The starting design is a 94-residue minibinder modelled against a fibronectin type III domain-containing protein from Streptomyces.

Target sequence: MRRYAYLAMGALASGSLLLSWCGTAEAATAPVIKPVRSVRPLDTTPPPAPAGLQTTVDPAARQVTVKWSAVTAPDLAGYLVYRSDTTPVALDPAHLRSTATPFKSLQFFDYPPFTGATYYYVVVAVDTSGNRSASAPLAVTTIDRTPPPAPTGVTGSMDPVAGTYTLSWNAPTDPDTAGYRIAYCSSGFNDPCFVIASDPALPRTQTSLTSPWPAGYKVLYQEVCAEDTHFLRACTQVTVQAPQ

Starting binder sequence: MRSFVVPLTKKSIEIIEAVIELLKGLRKEELNEKSLEKLKEELEKEFPGLKFEVSLKDVYDEIRLKIIVSDKKDPDKIVFYNELEERNLDKILK

A model of the two together, with the target as the first chain:
């Protein structure tokens, strides 16, 4: 048995196993090992909740951009984004607007209906163990992109004695109609129609317009268009014929 | 901002027909500052004594062509107003 041979070899250049190979022994060659829990069967510690939520609304793109501050967690898998019409925001698949796979970007583009409705956004941080923390809800109000209802009861008549014609329509019953535009369509409603009357629009309280009849015409194809404060329009066609 | 109500006249119909003819053959992508300046120049050649203000107006995701016509000797007198919505541009353009 060669106890000293080991040591001698270590010591030898080796030497003494150089003793360093007694190393062993150098339990000291094993620094204090901080317990690393490589097994995490019950990691129940959620990441910090996302904070600093901000939104921007782009009505032209019908887009809401949601931004937030980065969550600092070594085991962060990413984020999910939820939207609801109401609070509290239910964190279920029906309200999930992002992909179901957590993502690491700090912004999300959403395309809700732009009906003037208010939506509530929640950003959820998810760690690699599936633990979650939700932000406070952030309210966003969209701009209504729905045009007003088209005018009803639209009629036209020509007065050959006065040399004029009158377009008439019913008073609006909706809150969104702000005024009216008149259009002319060349030889029929399949031809281009040109908005031709006032700027600004005729007021919401106006329900008729009398104009000179253009000389040499037997029929006019026109539109009466309701317009809202965002210049969205819906039109009703009207034909005016000169009497025989 | 000028405020006006302008009747439909034979002259206004002639202007509309000229606008349609000048826009034929253009694609929507070709509507820009340069093509609008050309449109203005051609309209002023055809209707001497009139001044044309031609612009694109962006209403959310819709473009509209706006043309205001005044007397060259009296720019505050609006002779004709017209605005061509995208649905009607699409009937003229390629």
């Amino acid at each position: 048995m060669r106890r000293y041979a080991y040591l001698a070899m270590g010591a030898l250049a080796s030497g003494s196993l150089l003793l360093s190979w007694c190393g062993t022994a150098e339990a000291a060659t094993a620094p204090v090992i901080k317990p690393v829990r490589s097994v995490r069967p019950l990691d129940t510690t959620p990441p910090p909740a996302p904070a600093g939520l901000q939104t921007t609304v782009d009505p032209a793109a019908r887009q809401v951009t949601v931004k937030w501050s980065a969550v600092t967690a070594p085991d962060l898998a990413g984020y999910l984004v939820y939207r609801s019409d109401t609070t509290p925001v239910a964190l279920d698949p029906a309200h999930l607007r992002s992909t179901a796979t957590p993502f690491k970007s700090l912004q999300f583009f959403d395309y809700p209906p732009f009906t003037g409705a208010t939506y509530y956004y929640v950003v959820v941080a998810v760690d690699t163990s599936g633990n979650r923390s939700a932000s406070a809800p952030l309210a966003v109000t969209t701009i209504d992109r729905t045009p007003p209802p088209a005018p009803t009861g639209v009629t036209g008549s020509m007065d050959p004695v006065a040399g004029t014609y009158t377009l008439s329509w019913n008073a609006p019953t909706d809150p969104d109609t702000a005024g009216y535009r008149i259009a002319y369509c060349s030889s029929g409603f399949n031809d281009p129609c040109f908005v031709i009357a006032s700027d600004p629009a005729l007021p919401r309280t106006q329900t008729s317009l009398t104009s000179p009849w253009p000389a040499g015409y037997k029929v006019l194809y026109q539109e009466v268009c309701a317009e809202d404060t965002h210049f969205l329009r819906a039109c009703t066609q009207v034909t005016v014929q000169a009497p025989q | 901002m000028r405020s006006f109500v302008v009747p439909l006249t034979k002259k206004s119909i002639e202007i509309i027909e000229a606008v349609i003819e000048l826009l034929k053959g253009l694609r929507k992508e070709e509507l820009n500052e340069k093509s609008l300046e050309k449109l203005k120049e051609e309209l002023e050649k055809e209707f001497p004594g009139l001044k044309f203000e031609v612009s694109l107006k962006d209403v959310y995701d819709e473009i509209r062509l706006k043309i205001i016509v005044s007397d060259k000797k009296d720019p505050d007198k609006i002779v004709f107003y017209n605005e061509l919505e995208e649905r009607n541009l699409d009937k003229i353009l390629k």

The binder's third strand lies along target residues 194 to 199, with a backbone hydrogen bond from binder Glu83 to target Val195. Its first helix covers target Tyr184 and Phe194, its last helix rests against target Pro192, and its N-terminal loop follows target Ser198 and Asp199. Salt bridges link binder Glu83 and Glu85 to target Arg233, binder Lys66 to target Asp199, and binder Arg87 to target Glu223.

All structures and binding effects described here are predicted by computation, not measured in a laboratory. Each candidate carries substitutions in the best binder so far, called the template, and is compared with it.

## Candidate 1: positions 60, 66 and 83

In p.Tyr60Asp + p.Lys66His + p.Glu83Met, the binder gives up a loop tyrosine lying against target Ile143, His230 and Leu232, and two strand residues paired with target Asp199 and Arg233. As far as predicted binding goes, the combination is detrimental. The binder shifts, and although Asp60 finds target Arg62, one new salt bridge probably cannot repay the loss of two others and an aromatic ring.

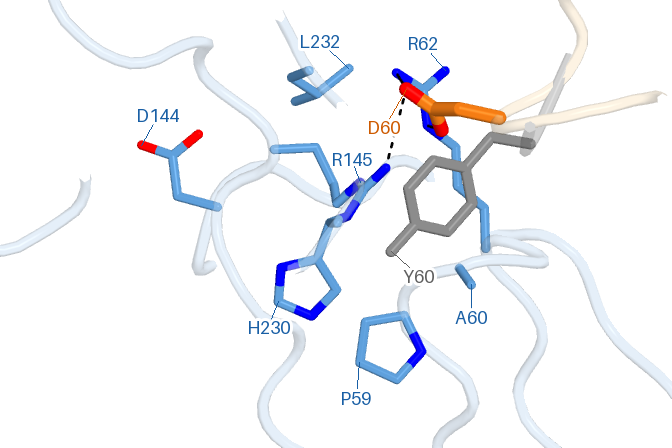
The p.Tyr60Asp site near target Arg62, His230 and Leu232, with the old side chain gray, the new one orange and target residues blue. Dashes in these pictures mark polar contacts in a single prediction; the text counts only contacts that most of the models share.

## Candidate 2: positions 2 and 5

The pair p.Arg2Met + p.Val5Ala alters the N-terminal loop, where Arg2 grazes target Asp199 and Val5 rests on target Ser198. Within the binder, these changes leave predicted affinity about the same. Both contacts fade, suggesting that neither contributes much. The template stays.

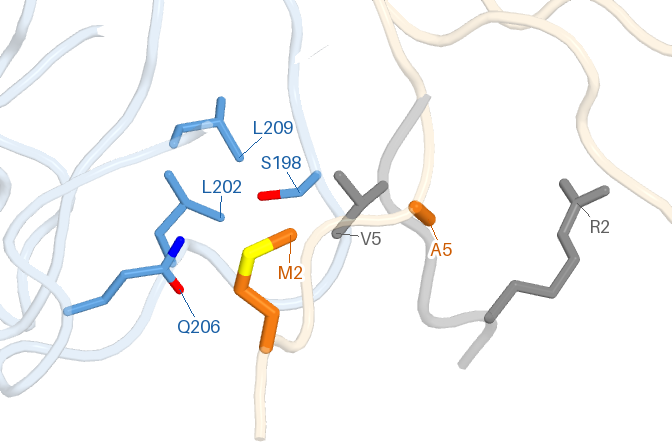
The p.Val5Ala and p.Arg2Met sites with target Ser198, Leu202 and Leu209.

## Candidate 3: positions 61 and 83

With p.Asp61Pro + p.Glu83Gln, two acids go: loop residue Asp61, paired with target Arg62 and Arg145, and Glu83, paired with target Arg233. In silico, this should lower affinity. Gln83 still hydrogen-bonds to target Arg233, but Pro61 makes little contact and neighboring Tyr60 loses part of its packing. Neutral residues probably complement these arginines less well.

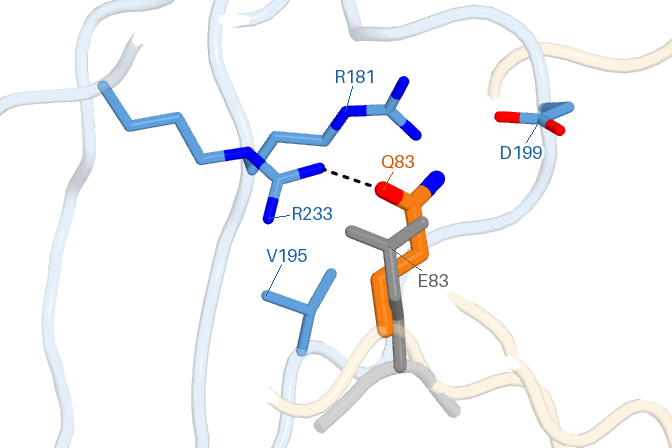
The p.Glu83Gln site with target Arg181, Val195 and Arg233.

## Candidate 4: positions 10, 64 and 83

In p.Lys10Arg + p.Arg64Ala + p.Glu83Ile, helical Lys10 starts out brushing target Pro214, strand residue Arg64 hydrogen-bonds to the backbone of target Phe231, and Glu83 holds target Val195 and Arg233. Looking at the three together, the predicted verdict is strongly unfavorable. Arg10 reaches the backbone of target Ala215, but Ala64 and Ile83 keep none of their predecessors' polar bonds, which likely matters more.

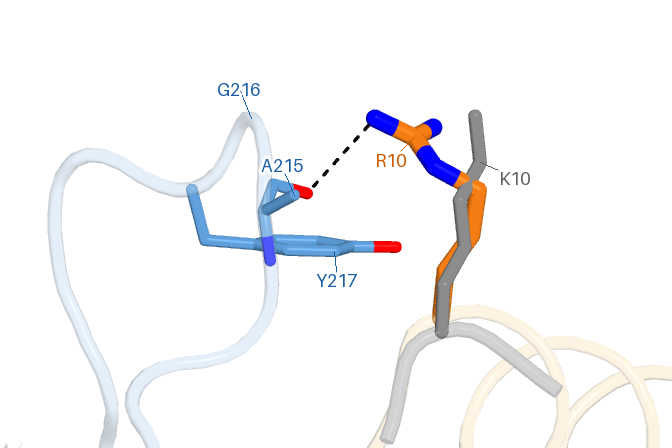
The p.Lys10Arg site with target Ala215, Gly216 and Tyr217.

## Candidate 5: positions 61, 81 and 83

The set p.Asp61Trp + p.Tyr81Leu + p.Glu83Val replaces both arginine-paired acids of candidate 3, along with a third-strand tyrosine touching target Ile196 and Asp199. The predicted outcome is a loss of binding. Trp61 lies against target Arg145 and Leu232, and Leu81 gains a backbone bond to target Ala197. These apparently do not offset the missing salt bridges and reduced packing by binder Tyr60.

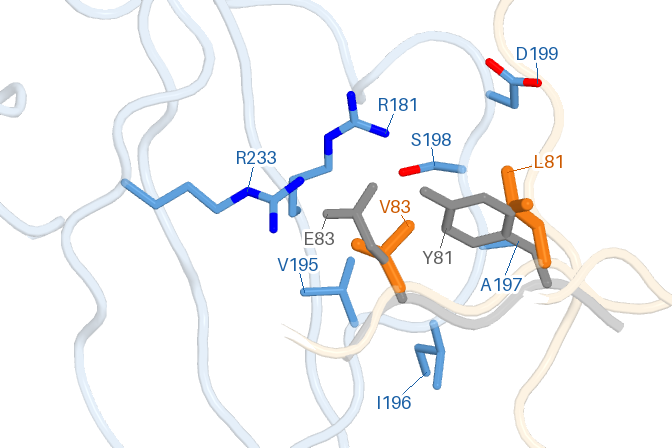
The p.Tyr81Leu and p.Glu83Val sites with target Val195, Ile196, Asp199 and Arg233.

## Candidate 6: positions 57 and 84

In p.Lys57Leu + p.Leu84Arg, Lys57 has no lasting target partner, while third-strand Leu84 sits against target Phe194. Introducing the pair lowers predicted affinity. Arg84 pairs with target Glu223 but approaches the positive target Arg233. The binder moves, Arg87 loses its own bridge to target Glu223, and Glu83 loses its backbone bond to target Val195. The new charge seems to displace existing interactions.

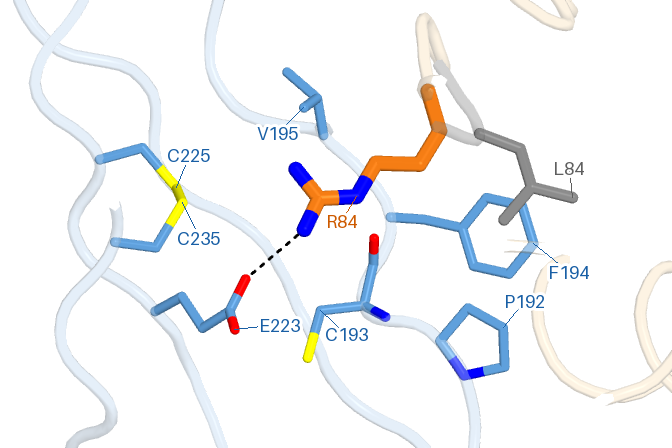
The p.Leu84Arg site with target Cys193, Phe194 and Glu223.

## Candidate 7: positions 2 and 83

The pair p.Arg2Gln + p.Glu83Lys removes a glancing contact with target Asp199 and reverses the charge facing target Arg233. For binding, it is predicted to be detrimental. Lys83 keeps the backbone bond to target Val195 but sits near target Arg181 and Arg233. Since losing Arg2 was tolerated in candidate 2, repulsion in place of a salt bridge is the likelier cause.

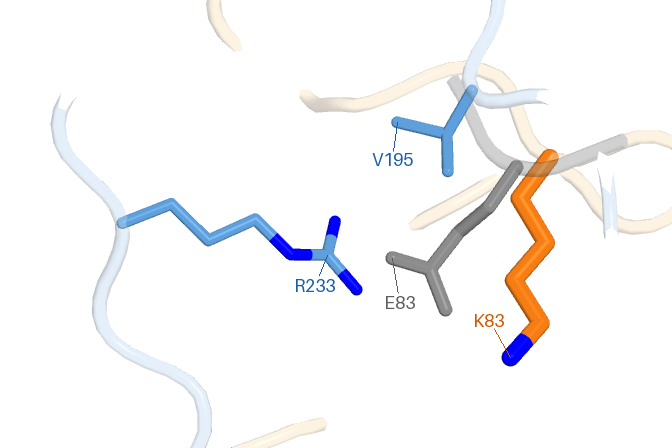
The p.Glu83Lys site with target Val195 and Arg233.

## Candidate 8: positions 64, 87 and 92

In p.Arg64Thr + p.Arg87Tyr + p.Ile92Thr, the outgoing residues contact the backbone of target Phe231, the charge of target Glu223 and the ring of target Pro192, respectively. Within the binder, these changes sharply decrease predicted affinity. Thr64 and Tyr87 find no partners, and Thr92 only skims the proline. Loosening three separate attachments plausibly explains the drop.

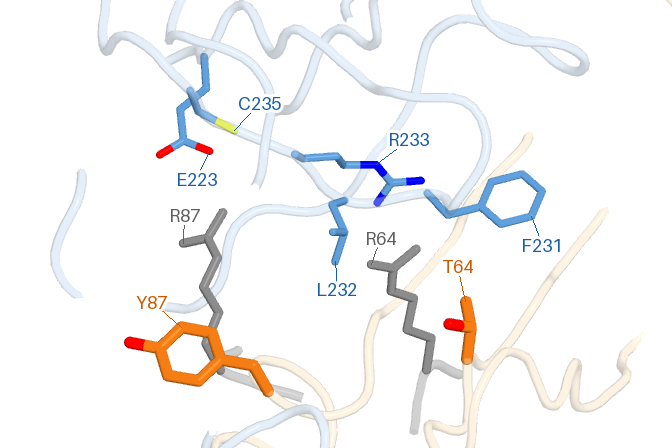
The p.Arg64Thr and p.Arg87Tyr sites with target Glu223, Phe231 and Arg233.

## Candidate 9: positions 9 and 59

The pair p.Thr9Ala + p.Val59Ala trims a loop residue grazing target Pro214 and a strand residue leaning on target Phe231. In silico, this should not appreciably alter affinity. Both alanines make only faint contact, so the original side chains appear dispensable. The template is unchanged.

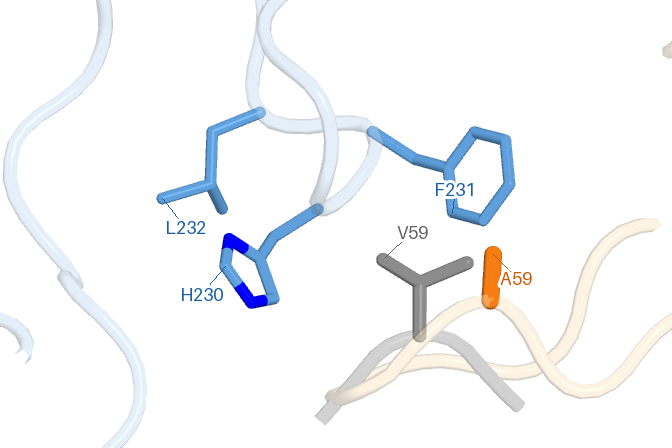
The p.Val59Ala site with target His230, Phe231 and Leu232.

## Candidate 10: positions 8, 85 and 91

In p.Leu8Ile + p.Glu85Lys + p.Lys91Leu, loop residue Leu8 starts among target Tyr184, Ile196 and Leu220. Glu85 pairs with target Arg233, and helical Lys91 bonds to the backbone of target Phe189 and Asp191. Looking at this set, the computed verdict is strongly unfavorable. Ile8 retains only target Ile196, Lys85 faces a positive charge, and Leu91 cannot donate side-chain hydrogen bonds. Any of these could contribute.

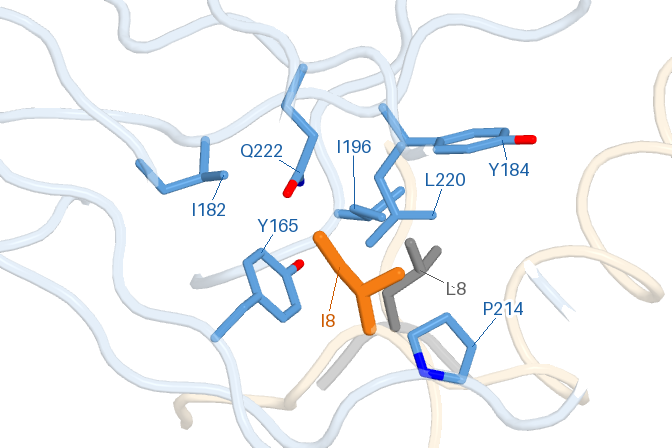
The p.Leu8Ile site with target Tyr184, Ile196 and Leu220.

## Candidate 11: positions 4, 66 and 85

The set p.Phe4Leu + p.Lys66Gln + p.Glu85Lys replaces two partners of target Asp199 and one of target Arg233. The expected outcome is a large loss of binding. Leu4 keeps its backbone bond but not the ring's packing, and Gln66 loses contact. As in candidate 10, Lys85 sits near target Arg233 and binder Arg87 separates from target Glu223, pointing to the charge reversal as a shared liability.

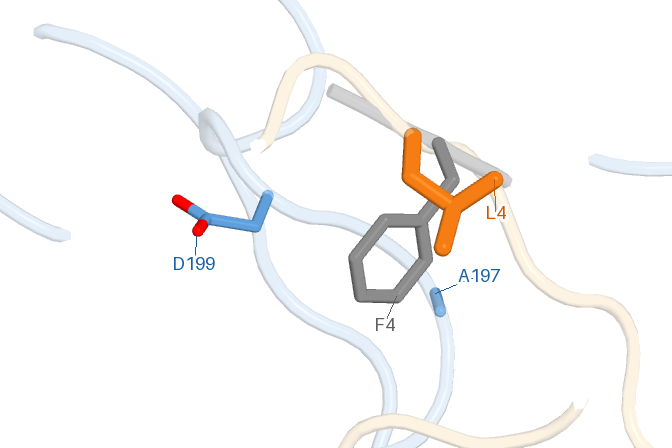
The p.Phe4Leu site with target Ala197 and Asp199.

## Candidate 12: positions 17 and 82

In p.Glu17Lys + p.Asn82Phe, helical Glu17 has no regular target contact, and third-strand Asn82 lies against target Phe194. Introducing the pair raises predicted affinity, and it becomes the template. Phe82 spans target Phe194 and Ile196, while Lys17 only brushes target Tyr217. An aromatic ring on this hydrophobic patch is a plausible explanation, though neither substitution is tested alone.

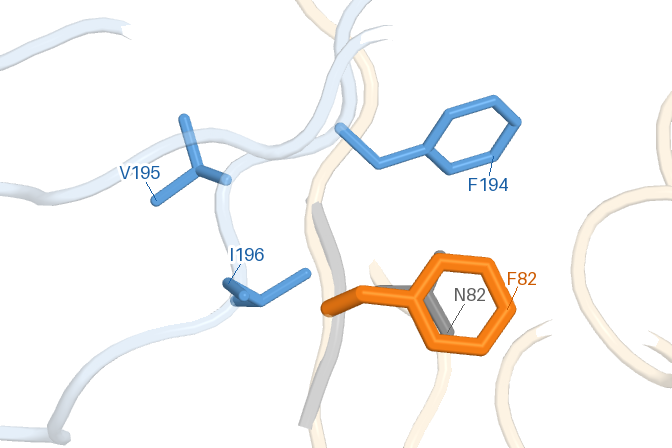
The p.Asn82Phe site with target Phe194, Val195 and Ile196.

## Candidate 13: positions 3, 5 and 36

In p.Ser3Glu + p.Val5Phe + p.Leu36Ala, Ser3 grazes target Pro200, Val5 now touches target Leu209, and second-helix Leu36 makes no sustained contact. As far as predicted binding goes, the set is beneficial, and all three are carried forward. Glu3 settles against target Pro200, and Phe5 reaches target Ala197, Ser198, Leu202 and Leu209. Closer loop packing may help, but the credit cannot be divided.

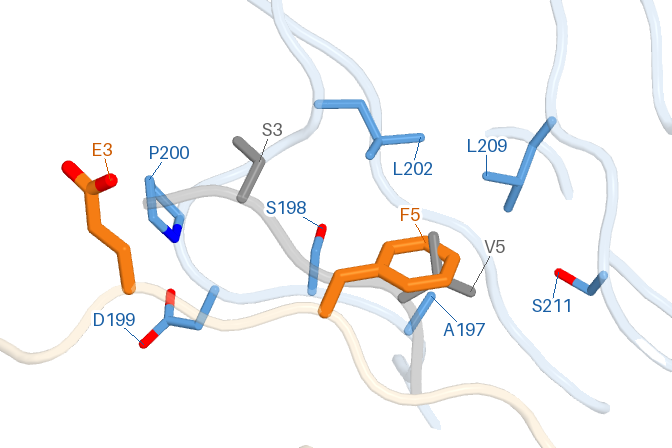
The p.Val5Phe and p.Ser3Glu sites with target Pro200, Leu202 and Leu209.

## Candidate 14: positions 4 and 17

The pair p.Phe4Tyr + p.Lys17Glu adds a hydroxyl to the ring beside target Asp199 and reverts the lysine near target Tyr217. These changes decrease the binder's predicted affinity. Glu17 hydrogen-bonds to target Ser186, but Tyr4 loses its packing and backbone bond with target Asp199. A loosened N-terminal loop may be responsible, although the reversion could also matter.

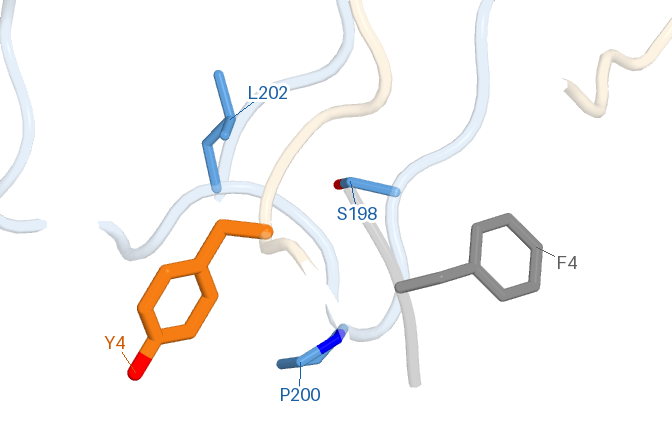
The p.Phe4Tyr site with target Ser198, Pro200 and Leu202, the old binder laid onto the new pose.

## Candidate 15: positions 17, 64 and 66

In p.Lys17Arg + p.Arg64Pro + p.Lys66Arg, the outgoing residues skim target Tyr217, bond to target Phe231 and pair with target Asp199, respectively. In silico, this should lower affinity. Arg17 makes only light contacts, and neither Pro64 nor Arg66 engages the target. Proline may also distort the second strand, and positive charge alone apparently does not preserve the bridge at position 66.

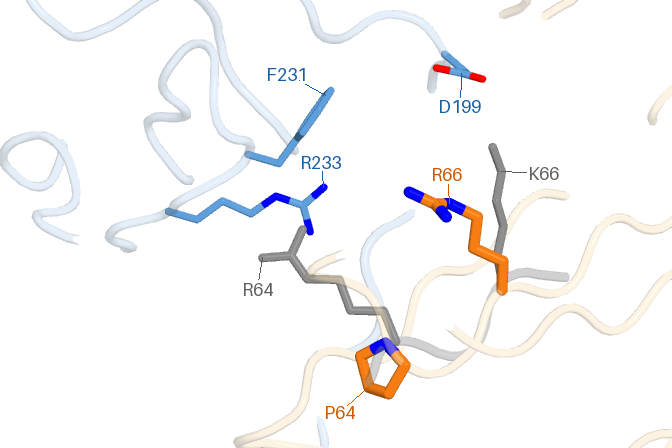
The p.Arg64Pro and p.Lys66Arg sites with target Asp199, Phe231 and Arg233.

## Candidate 16: positions 13, 60 and 66

In p.Ile13Leu + p.Tyr60Gly + p.Lys66Arg, helical Ile13 begins against target Tyr184, Pro214 and Tyr217. Tyr60 fills a site including target Arg145, His230 and Leu232, and Lys66 pairs with target Asp199. Looking at this set, the predicted verdict is unfavorable. Leu13 loses target Tyr184, Gly60 leaves its site nearly empty, and both Arg66 and Phe4 lose hold of target Asp199. The cost is probably shared.

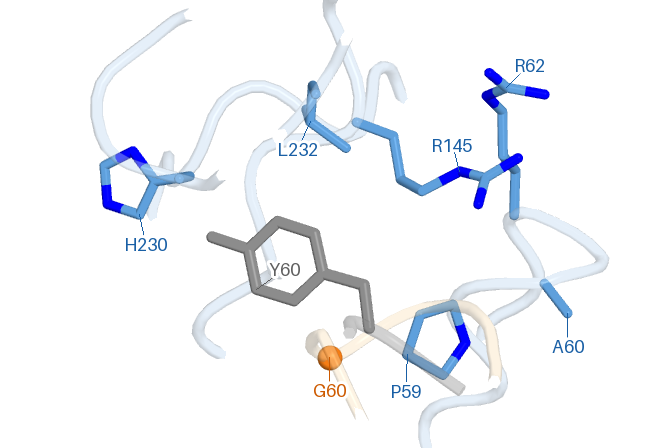
The p.Tyr60Gly site with target Arg62, Arg145, His230 and Leu232.

## Candidate 17: positions 5, 58 and 80

The set p.Phe5Ala + p.Asp58Asn + p.Phe80Asp removes the ring touching target Leu202 and Leu209 and changes two strand residues without lasting target contacts in this template. The predicted outcome is a gain in binding, and all three are kept. Binder Val6 now rests on target Ala197, but Ala5 makes little contact and Asn58 and Asp80 make none. The contacts do not explain the gain, though the ring at position 5 appears unnecessary.

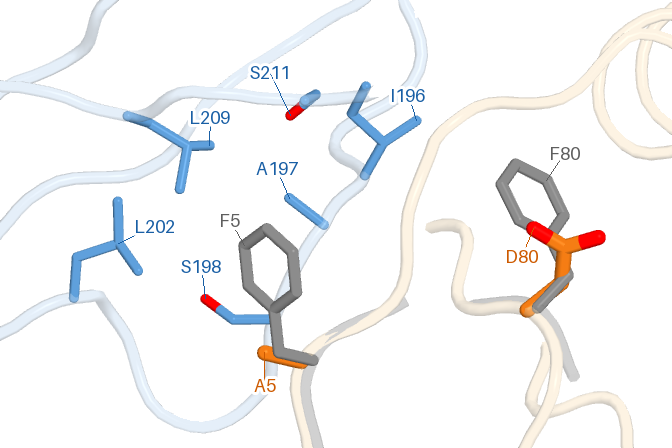
The p.Phe5Ala and p.Phe80Asp sites with target Ile196, Ala197, Leu202 and Leu209.

## The design and its target

Candidate 17 is the best design overall, with a confidently modelled interface and predicted binding far better than at the start. Its net changes are p.Ser3Glu + p.Val5Ala + p.Glu17Lys + p.Leu36Ala + p.Asp58Asn + p.Phe80Asp + p.Asn82Phe.

Final binder sequence: MREFAVPLTKKSIEIIKAVIELLKGLRKEELNEKSAEKLKEELEKEFPGLKFEVSLKNVYDEIRLKIIVSDKKDPDKIVDYFELEERNLDKILK

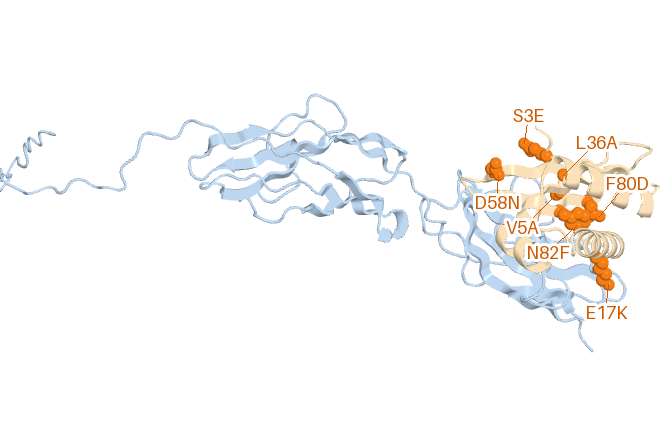
The final complex, with the target pale blue, the binder pale orange and side chains that differ from the start as orange spheres.

The predictions favor hydrophobic cover over target Tyr184, Phe194 and Ile196, supplied by binder Leu8, Ile13, Ile16, Val19, Ile20, Tyr81, Phe82 and Leu84. They also favor aromatic rings at binder positions 4 and 60, specifically phenylalanine and tyrosine. Backbone bonds from binder residues 4, 6 and 83 align the two chains, while positions 2, 5, 9 and 59 appear more forgiving.

Around this core, the predictions favor glutamates at binder positions 83 and 85 for target Arg233, lysine at 66 for target Asp199, and arginine at 87 for target Glu223. Binder Arg64 and Lys91 supply long hydrogen-bond donors to the target's backbone. Because substitutions come in groups, these individual preferences remain inferences. The changes to avoid, by these predictions, are positive charges at binder positions 83 to 85, removal of the Tyr60 ring or the Arg64 side chain, and new contacts bought at the cost of established salt bridges.